# Side-chain replacements in a nanobody against an ArsR-type protein

The site on this HTH arsR-type domain-containing protein, from the Terrabacteria group, posed a problem of mixed chemistry. Aromatic and aliphatic side chains lay beside acidic and neutral polar groups, spread over helices, strands and loops, and a single nanobody (VHH) surface had to accommodate them. All structures and binding effects described here were computed, not measured, and may be mistaken.

Target sequence: MTTAVELPLRERGVCCAPRLRLPAEKVDELSSVLKALADPTRLQMAVILRDAKEPVCICDLTGSFDLSQPTVSHHMAKLREAGLIESQKHGIWTLYSLRRDLSPATRRVLGALG

Starting nanobody sequence: EVQLVESGGGLVQAGGSLRLFCAASGFTFSSHYMAWLRQAPGKRREWVALINPNGGTHHAKSVKDRFTISRDNAKNTVSLQMNSLKPEDTAIYFCAKVEILGGKAKESWGQGTQVTVSS

Folding the sequences together gives this model.
């Protein structure tokens, strides 16, 4: 029986095939963030929350956007599901803020919004 | 210093209406969040409605579409229009000044005005 020394195949002809560049969990994070921001109203709300020095009341959002309570709550739920914001409740007072534990990549995305 | 004086309460039959008023003094009214709370006998005080300095509002689900908070920054007053009143709306109603400090809401309220809804 001939046991030839198997040489590794040359990688000739395999040049330039792209490799996946980002870890899966980073792709999931950034994709969720970008999907949540792909709405004109939520984009504005995210910028407001990014720039706020204190948490923003739900009544500030209903007033500034002229939107119903359920509509504002819907938009905030989308931002929360993407891991962008947190809320505090005090009765019917819902106060929104950016999460303090955002990744550097997510912070750079928010910073690019203007 | 801070004074909040509620008025307009009284006895009304179910289905009726009342308008509550709150006269505020001792702070910069036009820059503060204002609210109405209520406390029924044997129950905890609960939020009814809130209004930001610019007129943006939020109402408790139990009173949405029946009650309307409003403010007059020129007269330093907050109002609560209460329509389609039910016996379960019977409570002492309090006007409140609210501040958001360090990420938390802090309220001060007045002596309250009694609203009694008969069946």
């Amino acid at each position: 029986m001939t046991t030839a020394v198997e040489l590794p195949l040359r990688e000739r002809g395999v040049c330039c095939a792209p490799r996946l560049r980002l870890p899966a969990e980073k792709v999931d994070e950034l994709s969720s963030v970008l999907k949540a921001l792909a709405d004109p109203t939520r984009l504005q709300m995210a910028v407001i929350l990014r720039d706020a020095k204190e948490p923003v009341c739900i009544c500030d959002l209903t007033g500034s956007f002229d939107l119903s309570q359920p509509t504002v709550s819907h938009h905030m739920a989308k931002l929360r599901e993407a891991g962008l914001i947190e809320s505090q409740k005090h009765g019917i007072w819902t106060l929104y803020s950016l999460r303090r534990d955002l990744s550097p990549a997510t912070r750079r995305v928010l910073g690019a919004l203007g | 210093e801070v004074q909040l004086v509620e008025s307009g309460g009284g006895l009304v039959q179910a289905g009726g209406s009342l308008r509550l008023f709150c006269a505020a003094s001792g702070f910069t009214f036009s820059s503060h969040y204002m609210a109405w709370l209520r406390q029924a006998p044997g129950k905890r005080r609960e939020w009814v409605a809130l209004i930001n300095p610019n007129g943006g509002t939020h109402h408790a689900k139990s009173v949405k579409d029946r009650f309307t908070i409003s403010r007059d920054n020129a007269k330093n007053t907050v109002s609560l229009q209460m329509n389609s009143l039910k016996p379960e709306d019977t409570a002492i109603y309090f006007c409140a000044k609210v501040e958001i400090l360090g990420g938390k809401a802090k309220e001060s309220w007045g002596q309250g005005t009694q609203v009694t809804v008969s069946s």

Residues were numbered sequentially along each chain, not by an antibody scheme. Each candidate carried one replacement and was compared with the baseline, the best design up to that point.

## 1. G103D

Replacing Gly103 in the binder's CDR3 with aspartate was expected to hurt binding greatly. The glycine backbone had formed a hydrogen bond with target Glu54, whereas the candidate could not be placed reliably on the target. A carboxylate near Glu54 may have been repelled, or the loop may have needed glycine's flexibility.

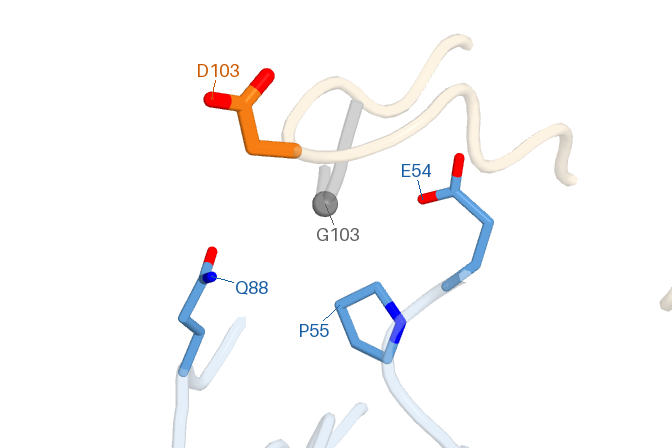
G103D overlaid on the earlier design's pose, with the old residue in gray, the new side chain in orange and target Glu54, Pro55 and Gln88 in blue. Each close-up shows one of several predicted models, with close polar atoms joined by dashes; the discussion ignores those that don't recur across predictions.

## 2. A105M

A105M, also in CDR3, was expected to help greatly, and this candidate became the baseline. Alanine had only grazed target His90 and Leu95, while methionine lay against both and reached Trp93. The longer nonpolar side chain probably covered strand surface that a methyl group left open.

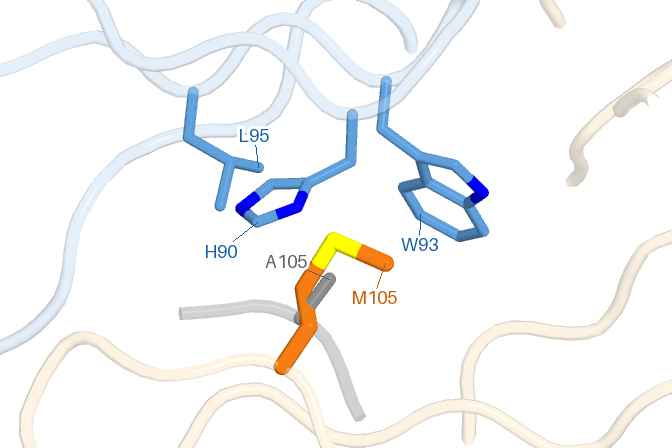
A105M with target His90, Trp93 and Leu95.

## 3. Y33I

In CDR1, Y33I was expected to hurt severely. Binder Tyr33 had rested against target Cys57, Cys59, Asp60 and Trp93 and hydrogen-bonded to Asp60. The isoleucine candidate gave no trustworthy binding geometry, plausibly because a short, branched side chain supplied neither the broad ring nor the hydroxyl.

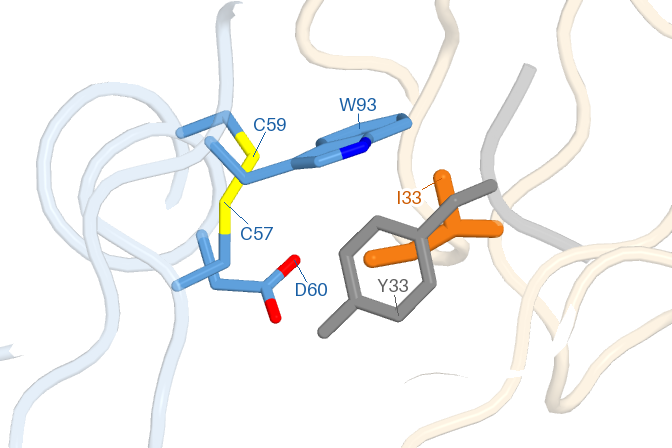
Y33I with target Cys57, Cys59, Asp60 and Trp93.

## 4. G102H

The CDR3 replacement G102H was expected to make little difference and was not carried forward. Glycine and histidine both made a backbone hydrogen bond to target Glu54. That bond required no particular side chain, which may explain the tolerance.

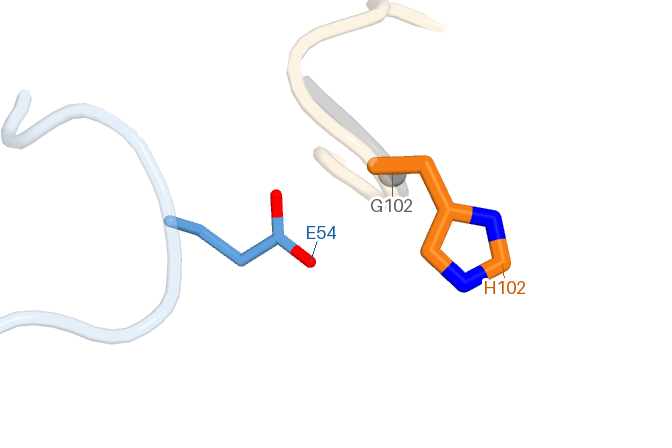
G102H beside target Glu54.

## 5. M105D

Aspartate in place of binder Met105 was expected to hurt badly. Methionine had covered target His90, Trp93 and Leu95, and no dependable complex emerged with aspartate. Burying a short, charged group against this largely nonpolar patch would probably cost hydration with little in return.

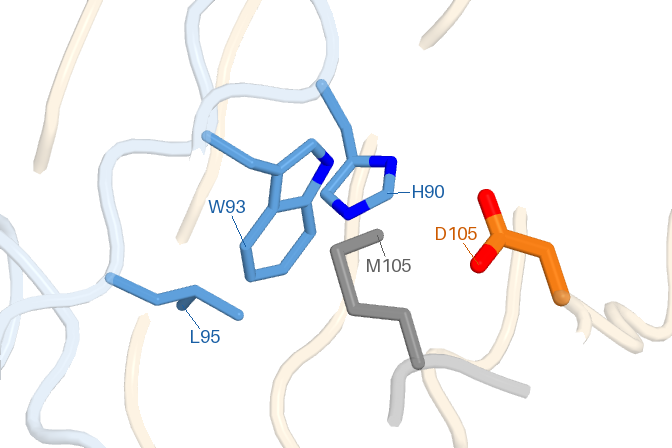
M105D overlaid on the earlier design's pose, with target His90, Trp93 and Leu95.

## 6. L50W

Enlarging CDR2 residue Leu50 to tryptophan was expected to hurt greatly. Leucine had fitted among target Cys59, Ile92 and Trp93, but the candidate's placement was uncertain. Since both side chains are hydrophobic, the likelier difficulty was the bulk of a rigid indole in an already occupied space.

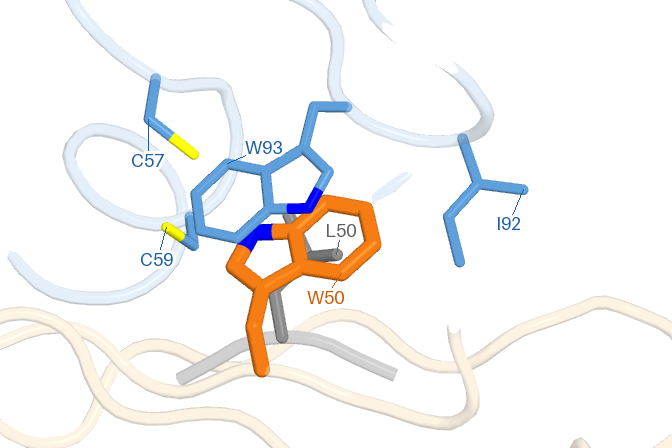
L50W with target Cys57, Cys59, Ile92 and Trp93.

## 7. G56N

G56N in CDR2 was expected to help, and it joined Met105 in the baseline. Glycine had made only glancing contact with target Cys59, Thr62 and Gly63, whereas asparagine settled against Gly63. Elsewhere, binder Ile100 gained contact with target Pro55, and binder His58 lost contact with target Ile58. Backbone hydrogen bonds from binder Thr57 to target Thr62 and from binder His59 to target Gln69 also disappeared. The benefit may therefore have reflected a wider adjustment as well as the local contact.

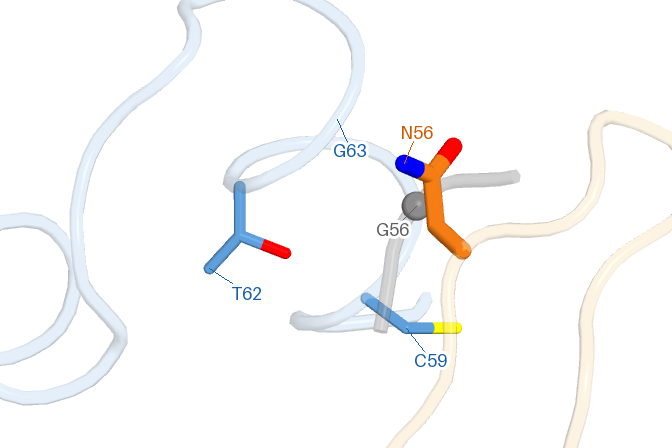
G56N with target Cys59, Thr62 and Gly63.

## 8. L101P

Proline in place of CDR3 residue Leu101 was expected to hurt severely. Both residues merely brushed target Glu54, so the contacts did not explain the result. Proline restricts the backbone and lacks an amide hydrogen, either of which could have disturbed the loop.

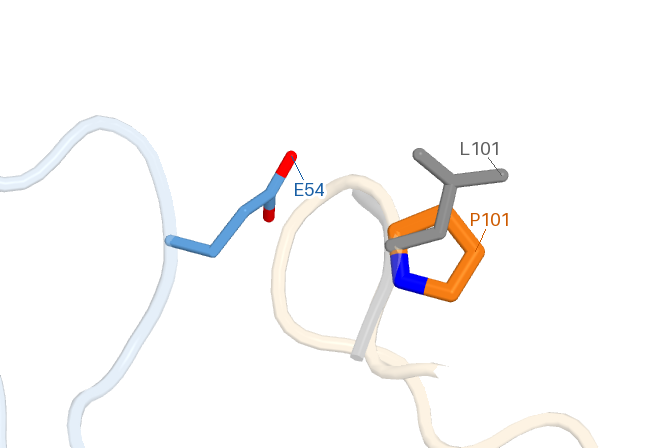
L101P beside target Glu54.

## 9. V98G

V98G, near the base of CDR3, was expected to hurt greatly. Valine had pressed against target Trp93, which glycine scarcely reached. Binder Trp47 also lost contact with Trp93, and binder Leu50 with target Cys59 and Ile92. New contacts from binder Ala35, Leu37 and His58, to target Trp93, Ile92 and Ile58 respectively, apparently did not compensate. Valine thus seemed to support the surrounding nonpolar cluster.

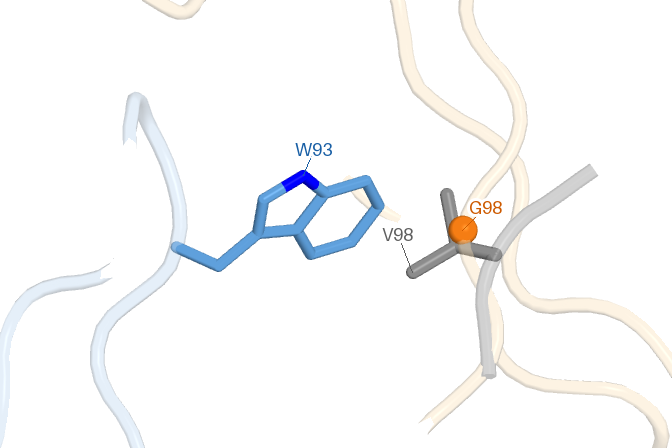
V98G beside target Trp93.

## 10. M105I

Isoleucine at binder position 105 was expected neither to help nor to hurt appreciably, so methionine stayed. Both side chains contacted target His90, Trp93 and Leu95, suggesting that the patch did not specifically require sulfur or an unbranched chain.

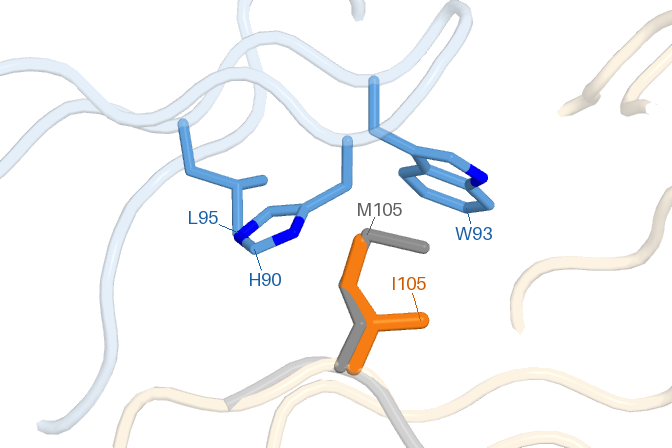
M105I with target His90, Trp93 and Leu95.

## 11. G103E

In CDR3, G103E was expected to hurt badly. The baseline's Gly103 backbone had hydrogen-bonded to target Glu54 and Gln88. Glutamate lost these bonds and lay against target Arg100, forming a salt bridge but also approaching the negative charge of target Glu86. Binder Gly102 picked up a backbone bond to Gln88, while binder Tyr33 lost contact with target Cys59. The ion pair seemingly could not offset the repulsion and lost interactions.

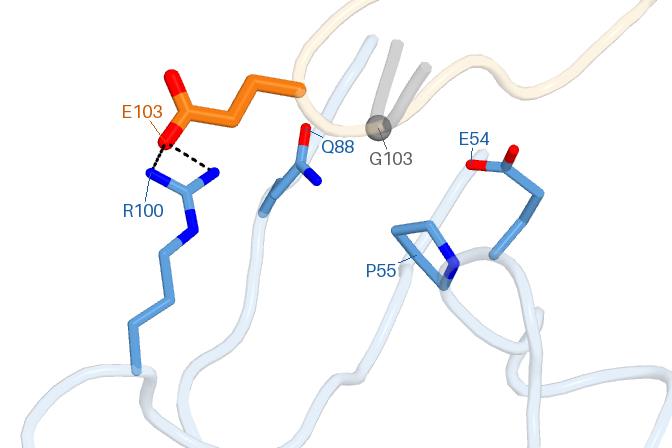
G103E with target Glu54, Pro55, Gln88 and Arg100.

## 12. I100W

Exchanging CDR3 residue Ile100 for tryptophan was expected to hurt. Isoleucine had contacted target Pro55 and Leu95, and tryptophan added Glu54 and Trp93. However, binder Tyr33, Asn56 and Met105 lost their respective contacts with target Cys59, Gly63 and Leu95. The larger ring appeared to extend its own reach at the expense of the fit elsewhere.

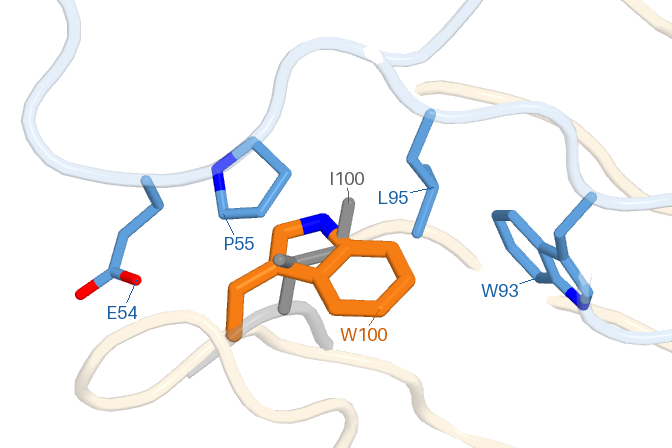
I100W with target Glu54, Pro55, Trp93 and Leu95.

## 13. I100E

Glutamate at the same binder position was expected to hurt greatly. No reliable arrangement of the complex was obtained. A carboxylate was presumably a poor substitute for isoleucine against nonpolar target Pro55 and Leu95, particularly with the target's acidic Glu54 nearby.

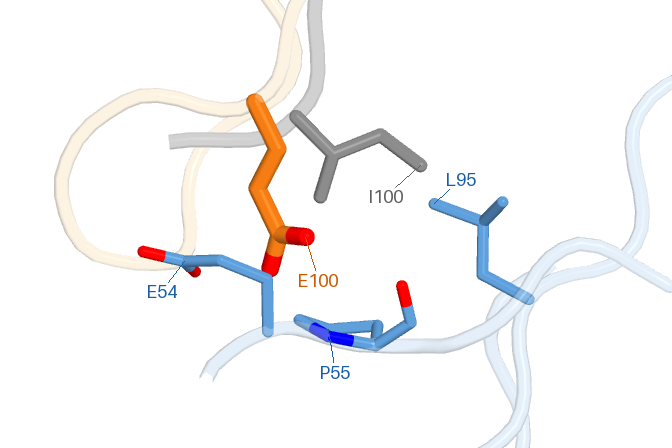
I100E overlaid on the earlier design's pose, with target Glu54, Pro55 and Leu95.

## 14. M105K

The CDR3 replacement M105K was expected to hurt. Lysine kept methionine's contacts with target His90 and Trp93 but not with Leu95. Its methylene chain may have partly imitated methionine, which would explain why this charged residue fared less poorly than aspartate.

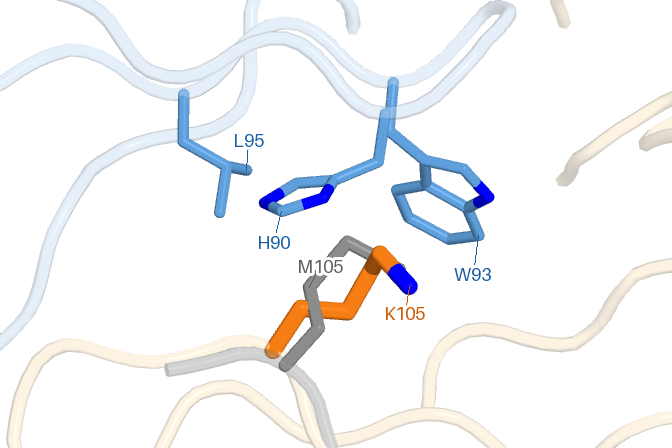
M105K with target His90, Trp93 and Leu95.

## 15. G103N

Asparagine in place of binder Gly103 was expected to hurt. The backbone bonds to target Glu54 and Gln88 gave way to faint contact with Gln88 and His90. As with glutamate, binder Gly102 gained a backbone bond to Gln88 and binder Tyr33 lost target Cys59. Because even a neutral replacement was unfavorable, glycine's size or flexibility probably mattered, with negative charge adding a further penalty.

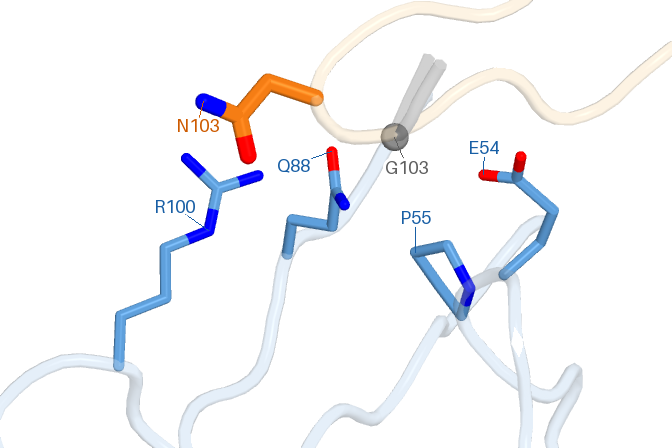
G103N with target Glu54, Pro55, Gln88 and Arg100.

## 16. M105L

With M105L in CDR3, binding was expected to stay about the same, and the baseline was retained. Leucine preserved the contacts with target His90, Trp93 and Leu95. Together with isoleucine, it pointed to a need for nonpolar bulk rather than one exact shape.

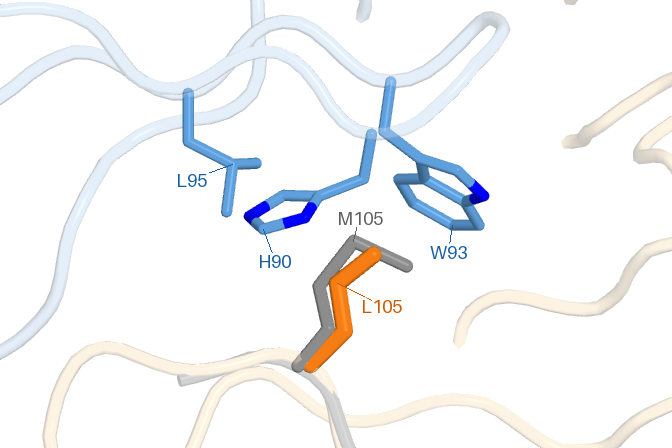
M105L with target His90, Trp93 and Leu95.

## 17. N52R

N52R in CDR2 was expected to hurt severely. Asparagine had touched target Cys59 and hydrogen-bonded to Asp60, whereas the arginine candidate had no well-defined binding mode. Although arginine complements aspartate in charge, it may have been too long for a site that suited a compact amide.

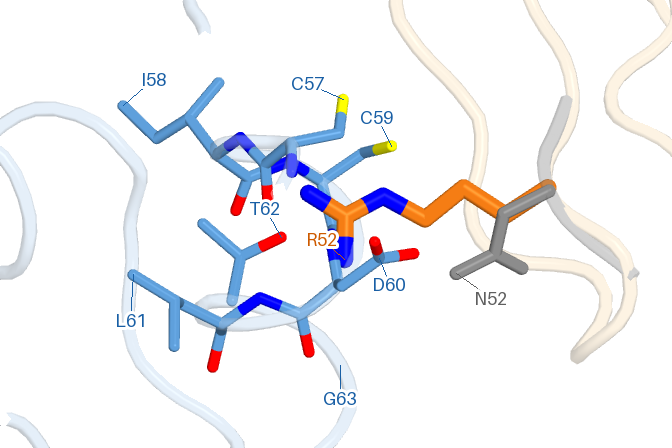
N52R overlaid on the earlier design's pose, with target residues Cys57 through Gly63.

## 18. N56L

Replacing CDR2 residue Asn56 with leucine was expected to hurt. Both side chains lay against target Gly63, so the contacts left the difference unexplained. Given their similar size, the polar amide may simply have suited the surroundings better.

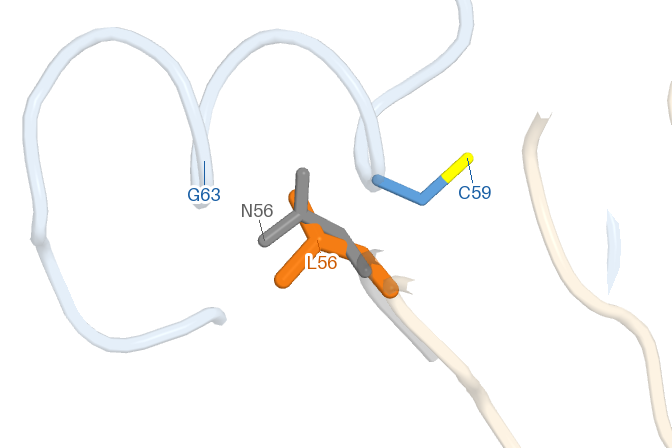
N56L with target Cys59 and Gly63.

## 19. H58I

H58I in CDR2 was expected to help and was adopted into the baseline. Histidine had contacted target Gln69 and Ile92, with a hydrogen bond to Gln69. Isoleucine instead rested on target Cys59, which binder Asn56 now also reached. Closer nonpolar coverage of this cysteine may have outweighed the lost hydrogen bond.

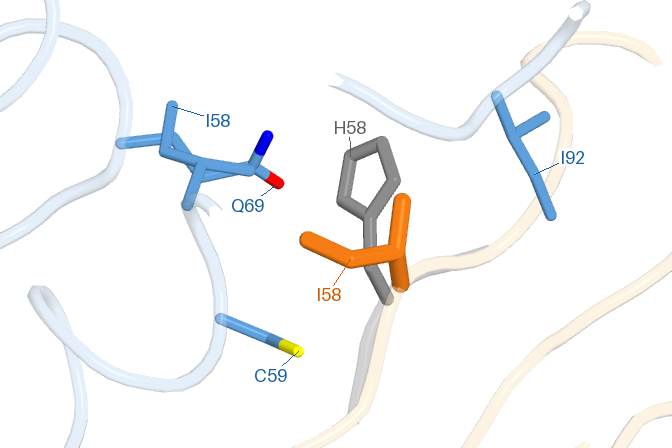
Binder replacement H58I with target Ile58, Cys59, Gln69 and Ile92.

## The best design and what the target favored

The best design combined A105M, G56N and H58I. It was predicted to bind far better than the starting nanobody, and its interface was modelled with confidence.

Final nanobody sequence: EVQLVESGGGLVQAGGSLRLFCAASGFTFSSHYMAWLRQAPGKRREWVALINPNGNTIHAKSVKDRFTISRDNAKNTVSLQMNSLKPEDTAIYFCAKVEILGGKMKESWGQGTQVTVSS

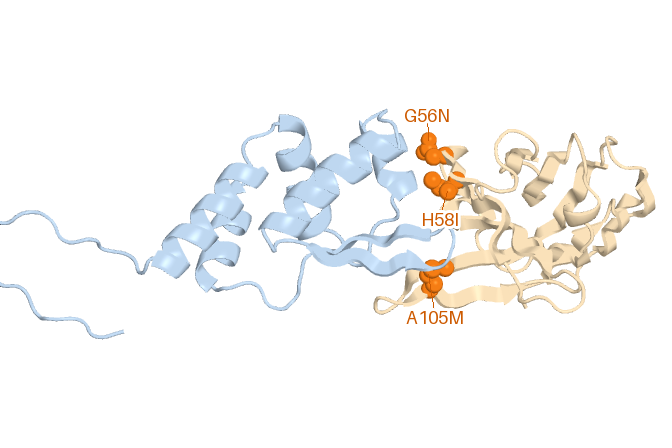
The whole final complex, with the target in pale blue, the binder in pale orange and side chains that differ from the start as orange spheres.

The predictions favored a closely fitted nonpolar surface around target Trp93, supplied by binder Tyr33, framework Trp47, Leu50, Val98 and Met105. Binder position 105 called for a sizeable hydrophobic side chain, with methionine, isoleucine and leucine about equal, and position 100 suited isoleucine against target Pro55 and Leu95. At the target's Cys59 and Asp60, the preferred binder residues were Tyr33 and Asn52 as hydrogen-bond partners for the aspartate, with Asn56 and Ile58 helping to cover the cysteine. Target Glu54 and Gln88 were best met by the CDR3 backbone, where position 102 tolerated histidine but position 103 favored glycine over every alternative tried.

In the binder, the predictions argued against charged residues at position 105, acidic ones at 100 or 103, and oversized ones at 50, 52 or 100. They also disfavored leucine at 56, proline at 101, and removal of the Tyr33 ring or the Val98 side chain.